The target is a bacterial putative pre-16S rRNA nuclease.

Target sequence: MGRCIGIDLGTKRVGLALSDSLNIIASPFKTLTFIDNDDLVSKLSNIINDNNVKTIILGLPLNMSGVDTEQTKKVRSFKDSLTKLNIPILFEDERLSSVSAKKSLIMQNVKTGHNKAEIDRTAAAIILQQFLDKKI

Starting minibinder sequence: DDEEEDDEEYDGDPDVFYARKRRLERRVRRLAARRRVDIAMVSHPRVDRIIDRLAENGEYLKALDILRKKVKYQLILIRYFKRGQDARERQ

The two are predicted to dock like this:
Amino acid sequence: MGRCIGIDLGTKRVGLALSDSLNIIASPFKTLTFIDNDDLVSKLSNIINDNNVKTIILGLPLNMSGVDTEQTKKVRSFKDSLTKLNIPILFEDERLSSVSAKKSLIMQNVKTGHNKAEIDRTAAAIILQQFLDKKI
Amino acid sequence: DDEEEDDEEYDGDPDVFYARKRRLERRVRRLAARRRVDIAMVSHPRVDRIIDRLAENGEYLKALDILRKKVKYQLILIRYFKRGQDARERQ
């Protein structure tokens, strides 16, 4: 059975989460650094193949009015770069449900250089878990 | 933390499954209470129903695997919610 990967795209780092083989529960997986979209797609291609990933869940950080921010535009551009991987890519709206509240709480735990990577992959797991919880 | 129980081999014994489930769930509740985290922020009702269904069908190995992953995720969230609160208070 194919797994889902949750992605929380940052400016210099990306948080990743993977689902279990039954697509029930998300787990924080990895945090990657990257130079540009091509570098990131190459690194993700390896992870996708190595972990039998069949669906990408990409967090979409819209503002509360539903308008693209600077980060939203980067996420949309990144999705375009991922299409060459030929697996489904679905946006997960970060504004709704408990994702926004949970991300706000963990982001308050900011210490330079101490736990940023763990926070990034935990945010990806929050995003992925919301997607998984929409399924029966 | 209860990492030694996570390393123990499990042979599918139903009584062992339910004993571990009670212990793991209690650990989540105790940590949430100690760190003053609202347990609702880390609840997974859908996942809980799936675990119960797997166990009812005799699939205790699968049920335990999902339960352990759920608890690990819950404990991570509780730790980060508490650490965020502590960082703000120091400023």

All structures and effects on binding described here are computed predictions, not measured results.

## Candidate 1: G84T

Swap in G84T and the binder is predicted to bind much like the starting design, which remains the reference for comparison. G84, in binder helix 4, has no steady contact with the target. Threonine adds a small side chain that reaches the target's L105, and binder I76 picks up target P28, but neither contact brings a clear benefit.

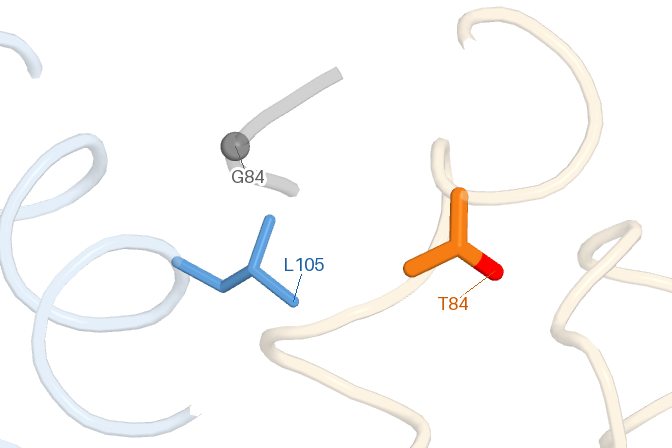
G84T near target L105, with the old binder laid onto the new pose, the old side chain gray, the new one orange and the target blue. The close-ups each come from a single predicted structure, whose polar contacts are dashed; the description keeps to bonds found in a majority of the models.

## Candidate 2: R88S

The predicted binding call for R88S is no change. Neither arginine nor serine at this helix 4 position holds a steady target contact, which probably explains why the charge is dispensable. A salt bridge appears between binder R79 and target E118, but the reference stays.

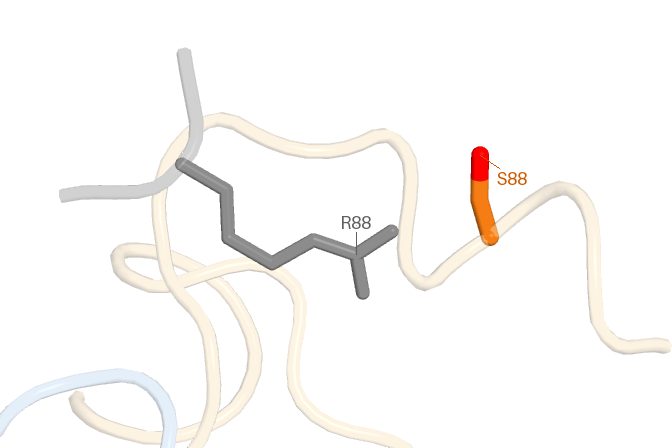
R88S, with the old binder laid onto the new pose and no target residue close enough to draw.

## Candidate 3: Y73M

The Y73M variant is predicted to be a far better binder than the reference. In binder helix 4, tyrosine lies against the target's A125 and Q129. Methionine keeps A125, gives up Q129 and reaches P28 and T122. A slim, flexible, nonpolar chain plausibly fits among these small side chains better than a rigid ring does. Y73M is carried forward in the new reference.

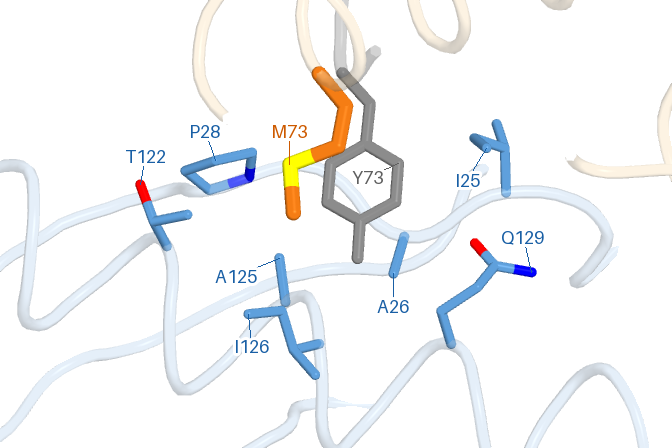
Y73M among target residues including P28, T122, A125 and Q129.

## Candidate 4: K62F

Under K62F, predicted affinity holds steady. The helix 4 lysine already touches the target's L22, and phenylalanine extends the contact to I24 in the same loop. A ring is a reasonable partner for these hydrophobic residues, but the added contact brings no evident gain, and the mutation is not kept.

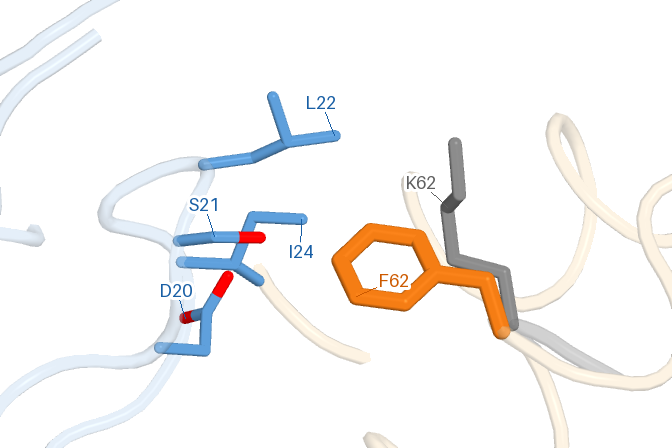
K62F beside target D20, S21, L22 and I24.

## Candidate 5: F81I and Q85M

With F81I and Q85M swapped in, predicted binding ends up level with the reference, which stays. In helix 4, F81 rests against the target's K102, L105 and I106, whereas isoleucine only grazes the last two. Meanwhile binder M85 meets target L105, a contact glutamine lacks, and binder R88 gains a hydrogen bond to target S104. The changes may offset each other, or each may matter little.

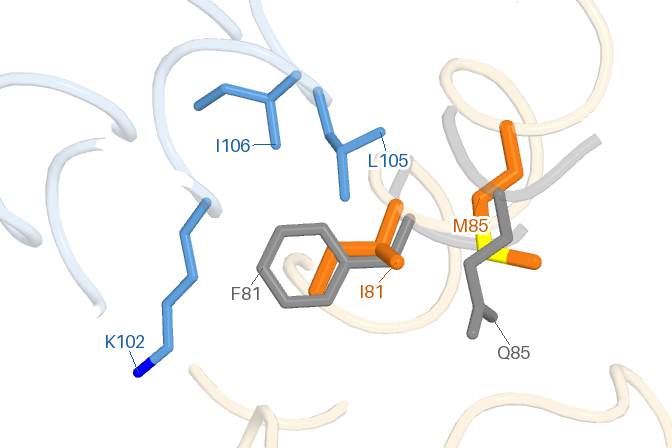
F81I and Q85M with target K102, L105 and I106.

## Candidate 6: K70R and M73Y

The computed call for K70R with M73Y is a large loss, and both helix 4 mutations are dropped. Arginine contacts the target's I25 just as lysine does. Tyrosine touches target A125 and I126 but loses P28 and T122, while binder K62 leaves target L22. Given candidate 3, the returning ring is the likely cause, although K70R is not tested alone.

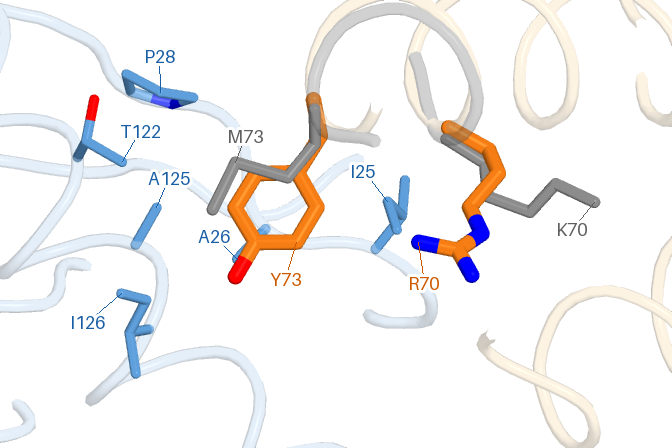
M73Y and K70R with target residues including I25, P28, T122, A125 and I126.

## Candidate 7: G84S

The G84S variant is modelled as about as good a binder as the reference, so glycine stays. Serine gives this helix 4 position a hydrogen bond to the target's Q108. Polar groups must give up bonds to water to pair with each other, which may be why the new bond yields so little.

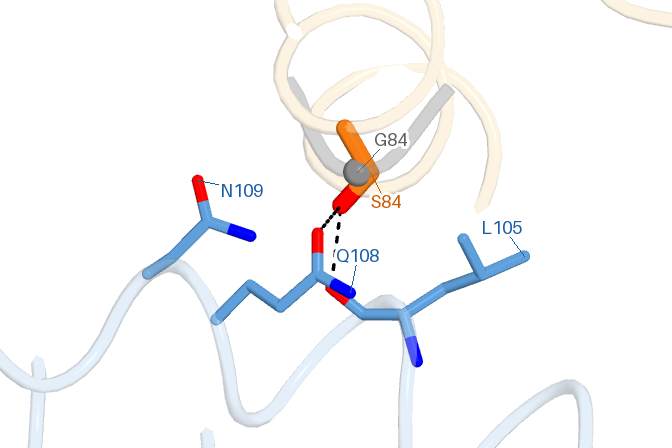
G84S near target L105, Q108 and N109.

## Candidate 8: H44F and Y80L

Under H44F and Y80L, predicted affinity goes up, and both join the reference. In a binder loop, F44 keeps histidine's contact with target Q129 and adds the hydrophobic I25. In helix 4, L80 gives up tyrosine's hydrogen bond to target E118 and its contact with N115, but still lies against I106 and E118 and now reaches T122. Elsewhere, binder M73 leaves target T122 and binder K69 meets target D20.

Both mutations put a nonpolar side chain beside a target isoleucine, which plausibly helps. Because they arrive together, neither can take the credit alone.

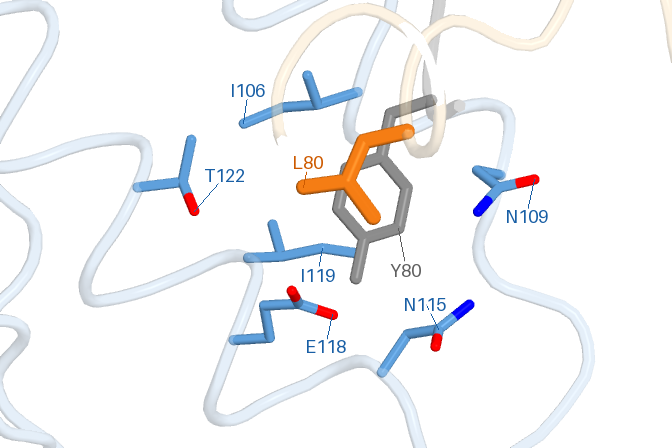
Y80L among target I106, N109, N115, E118, I119 and T122.

## Candidate 9: R83E

Swap in R83E and the result is a stronger predicted binder, which becomes the reference. Arginine at this helix 4 position has no steady partner, while glutamate sits against the target's N109 and hydrogen bonds to N115. Its carboxylate is a good acceptor for an asparagine amide.

Binder M41 also gains a backbone hydrogen bond to target K102, and binder Q85 and A87 meet target L105 and Q108, respectively. Part of the benefit may therefore come from a wider settling of the interface.

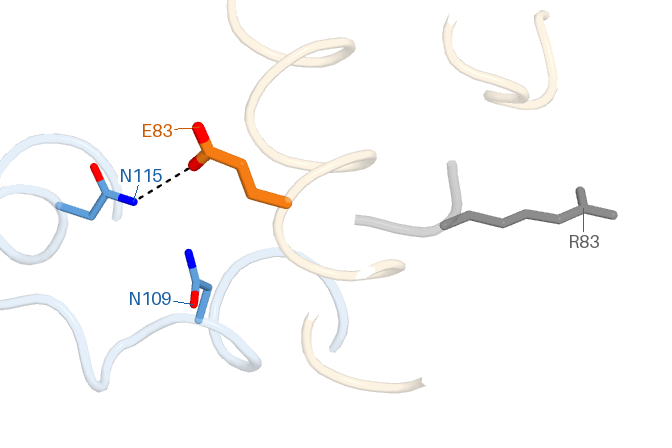
R83E with target N109 and N115, the old binder laid onto the new pose.

## Candidate 10: M73W

The predicted call for M73W is a loss, so methionine stays. Tryptophan keeps the target's P28 and A125 and adds I25 and I126, but binder F44 loses its own contact with I25. The bulky ring on helix 4 may be crowding the site. Touching more of the target does not necessarily mean fitting it better.

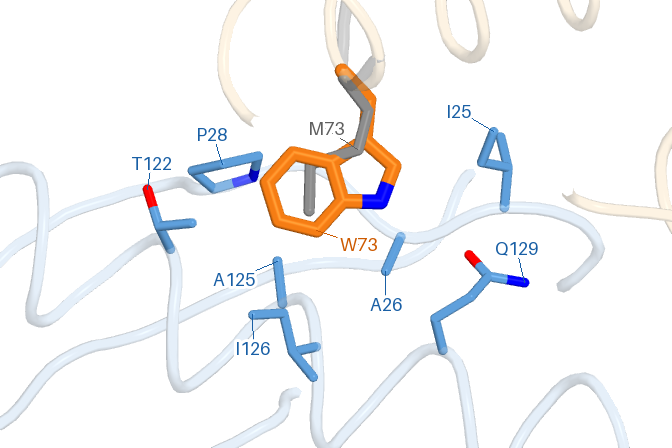
M73W among target residues including I25, P28, A125 and I126.

## Candidate 11: V47M and L80Y

The variant with V47M and L80Y is predicted to be a far worse binder than the reference and is set aside. In helix 3, V47 touches the target's I24 and I25, and methionine trades I24 for Q129. In helix 4, tyrosine loses leucine's contact with target T122 but hydrogen bonds to N115 and E118, with a backbone hydrogen bond to N109 as well.

Elsewhere, binder M41 and F44 no longer rest against target K102 and I25, and binder R46 loses its hydrogen bond to the backbone of target L132. These scattered losses suggest a disturbed fit that the new bonds cannot repay. Either mutation, or both, could be responsible.

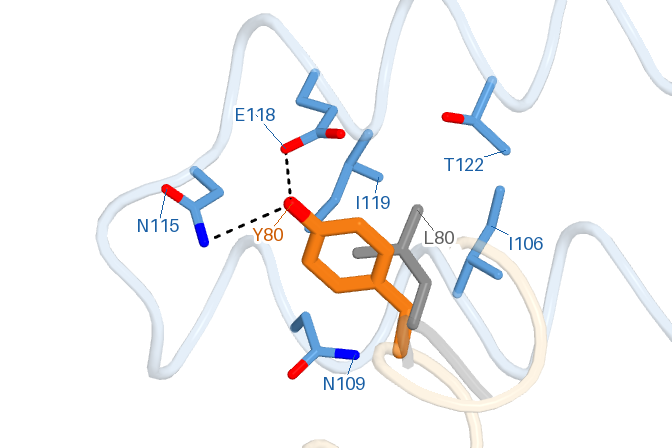
L80Y among target I106, N109, N115, E118, I119 and T122.

## Candidate 12: R90S

Under R90S, computed affinity holds steady, and the reference is unchanged. R90, at the end of helix 4, hydrogen bonds to the target's N109, while serine makes no lasting contact. The bond seems to be worth little, perhaps because holding a long, mobile side chain still has its own cost.

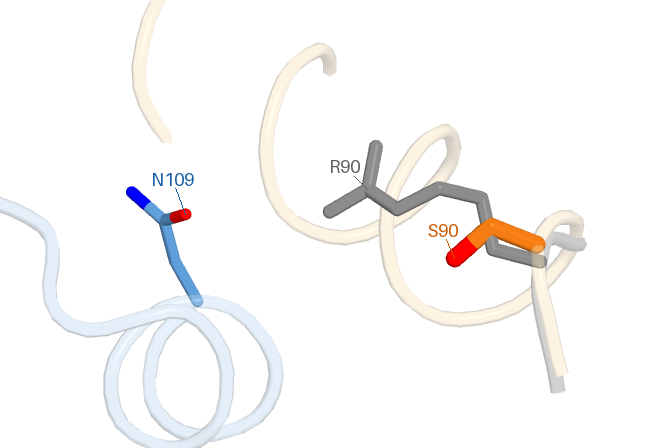
R90S beside target N109.

## Candidate 13: I39Y and Q85R

Swap in I39Y and Q85R and the design is expected to bind much like the reference, so neither is kept. Binder loop position 39 has no steady target contact with either side chain. In helix 4, glutamine leans on the target's L105, which arginine only brushes. That contact appears to contribute little.

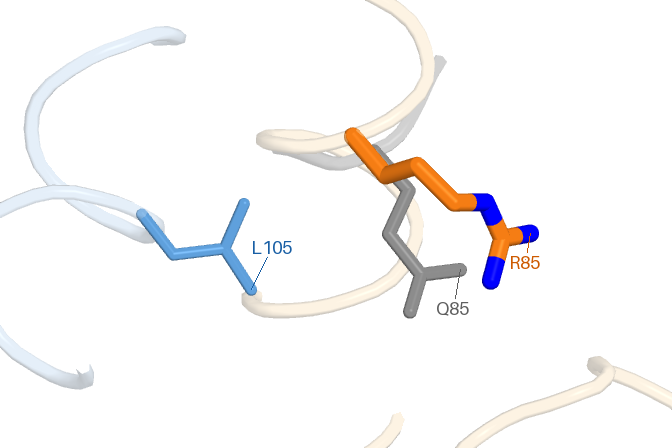
Q85R beside target L105.

## Candidate 14: F81I

The predicted call for F81I alone is no change, and phenylalanine stays. As in candidate 5, isoleucine loses the target's K102 and only skims L105 and I106. Binder Q85 and A87, further along helix 4, also let go of target L105 and Q108. The contacts do not explain why these losses are tolerated.

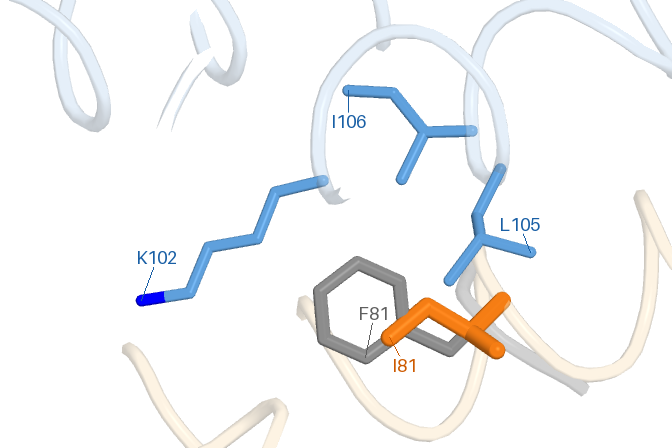
F81I with target K102, L105 and I106.

## Candidate 15: L54F

The L54F variant is predicted to bind about as well as the reference and is not carried forward. Leucine in helix 3 has no steady target contact, while phenylalanine reaches the target's L22 and I24. This echoes K62F and suggests that further covering this part of the target loop offers little.

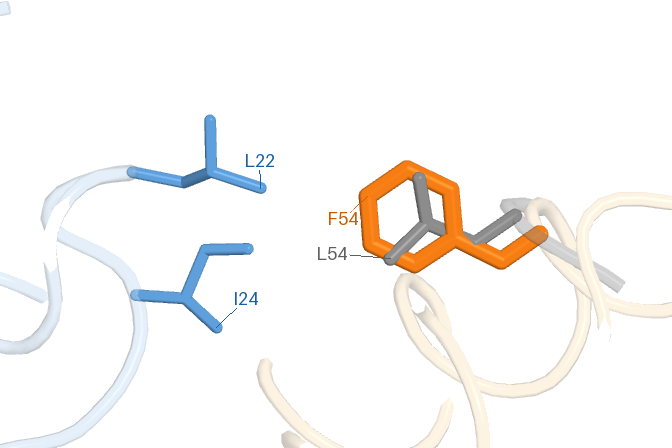
L54F beside target L22 and I24.

## Candidate 16: M73W and A87Q

Under M73W and A87Q, predicted affinity falls sharply, and both helix 4 mutations are dropped. Tryptophan adds the target's A26 and I126 to its contacts with P28 and A125, and binder F44 again loses target I25. Glutamine keeps alanine's contact with target Q108 but loses N109. Binder M41 gains target A101 but loses its backbone hydrogen bond to K102, and binder Q85 leaves target L105.

The loss exceeds that of M73W alone against the same reference. A87Q therefore seems to add a cost, at least alongside tryptophan, possibly because a small residue lets the helix sit closer.

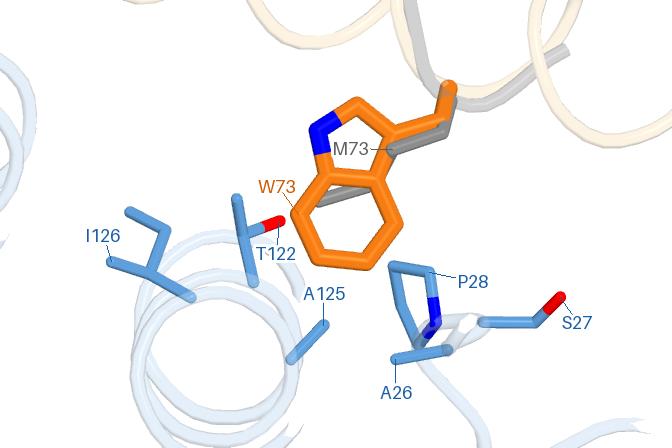
M73W with target A26, S27, P28, T122, A125 and I126.

## Candidate 17: L80R

Swap in L80R and the binder ends up weaker in the prediction, so leucine stays in helix 4. Leucine nestles among the target's I106, E118, I119 and T122. Arginine keeps I106 and forms a salt bridge with E118, but loses I119 and T122. Binder R79 loses its own bridge to E118, so one ion pair merely replaces another. Binder I76 also gains target P28, while binder Q85 leaves target L105. The likely cost is giving up nonpolar contact and putting a charge in a partly hydrophobic site.

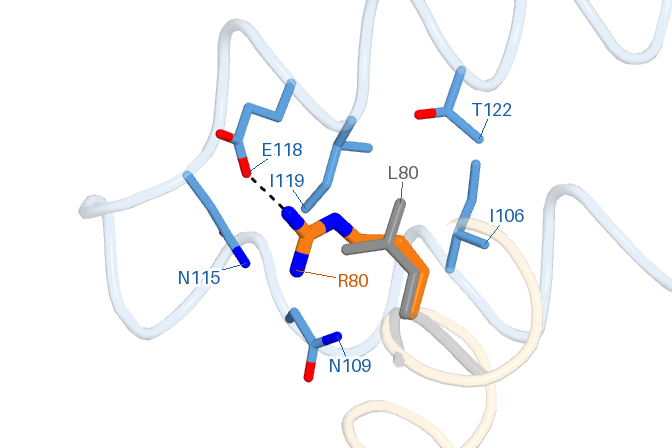
L80R among target I106, N109, N115, E118, I119 and T122.

## Candidate 18: K69S

The computed call for K69S is no change, and the reference stands. The helix 4 lysine touches the target's D20 and I25, while serine keeps only I25. Despite the opposite charges, lysine makes no modelled salt bridge with D20, which may be why that contact is easily spared.

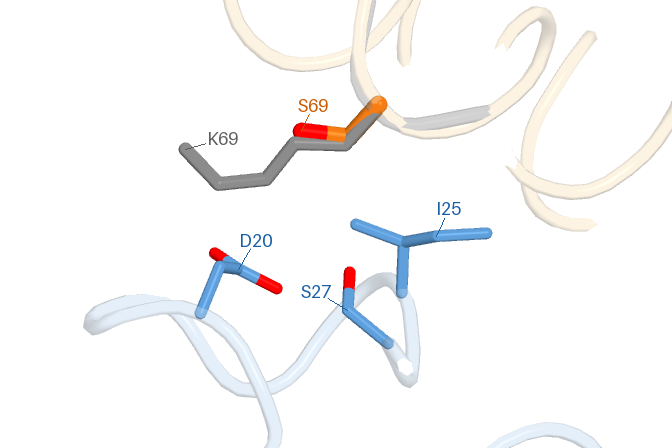
K69S near target D20, I25 and S27.

## The final design

Candidate 9 is the best design overall. It carries H44F, Y73M, Y80L and R83E and is predicted to bind far better than the starting design.

Final sequence: DDEEEDDEEYDGDPDVFYARKRRLERRVRRLAARRRVDIAMVSFPRVDRIIDRLAENGEYLKALDILRKKVKMQLILIRLFKEGQDARERQ

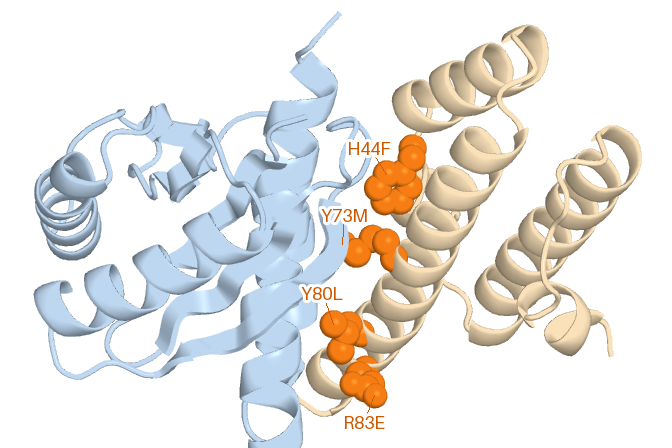
The whole final complex, with the target pale blue, the binder pale orange and the side chains that differ from the start as orange spheres.

## What this target wants from a binder

The predictions favor well-fitted aliphatic side chains along binder helix 4. The clearest preference is for methionine at position 73, against target P28 and A125. Leucine is favored at position 80, among target I106, E118, I119 and T122, and glutamate at 83 supplies a polar partner for target N109 and N115. Phenylalanine at loop position 44 and alanine at 87 also look favorable, though the evidence for each comes from paired mutations.

Around these positions, binder V47, I50, I66 and K70 cover the target's I24 and I25 patch, binder L77 meets target I126, and binder R46 hydrogen bonds to the backbone of target L132 and K135. These contacts are reasonable to preserve, although none is tested in isolation. The mutations tried at binder positions 39, 54, 62, 69, 81, 84, 85, 88 and 90 make little predicted difference.

The predictions disfavor large aromatic rings at 73, arginine at 80, and V47M combined with L80Y. They also argue against adding a hydrogen bond, a salt bridge or extra bulk at the expense of the nonpolar fit already in place.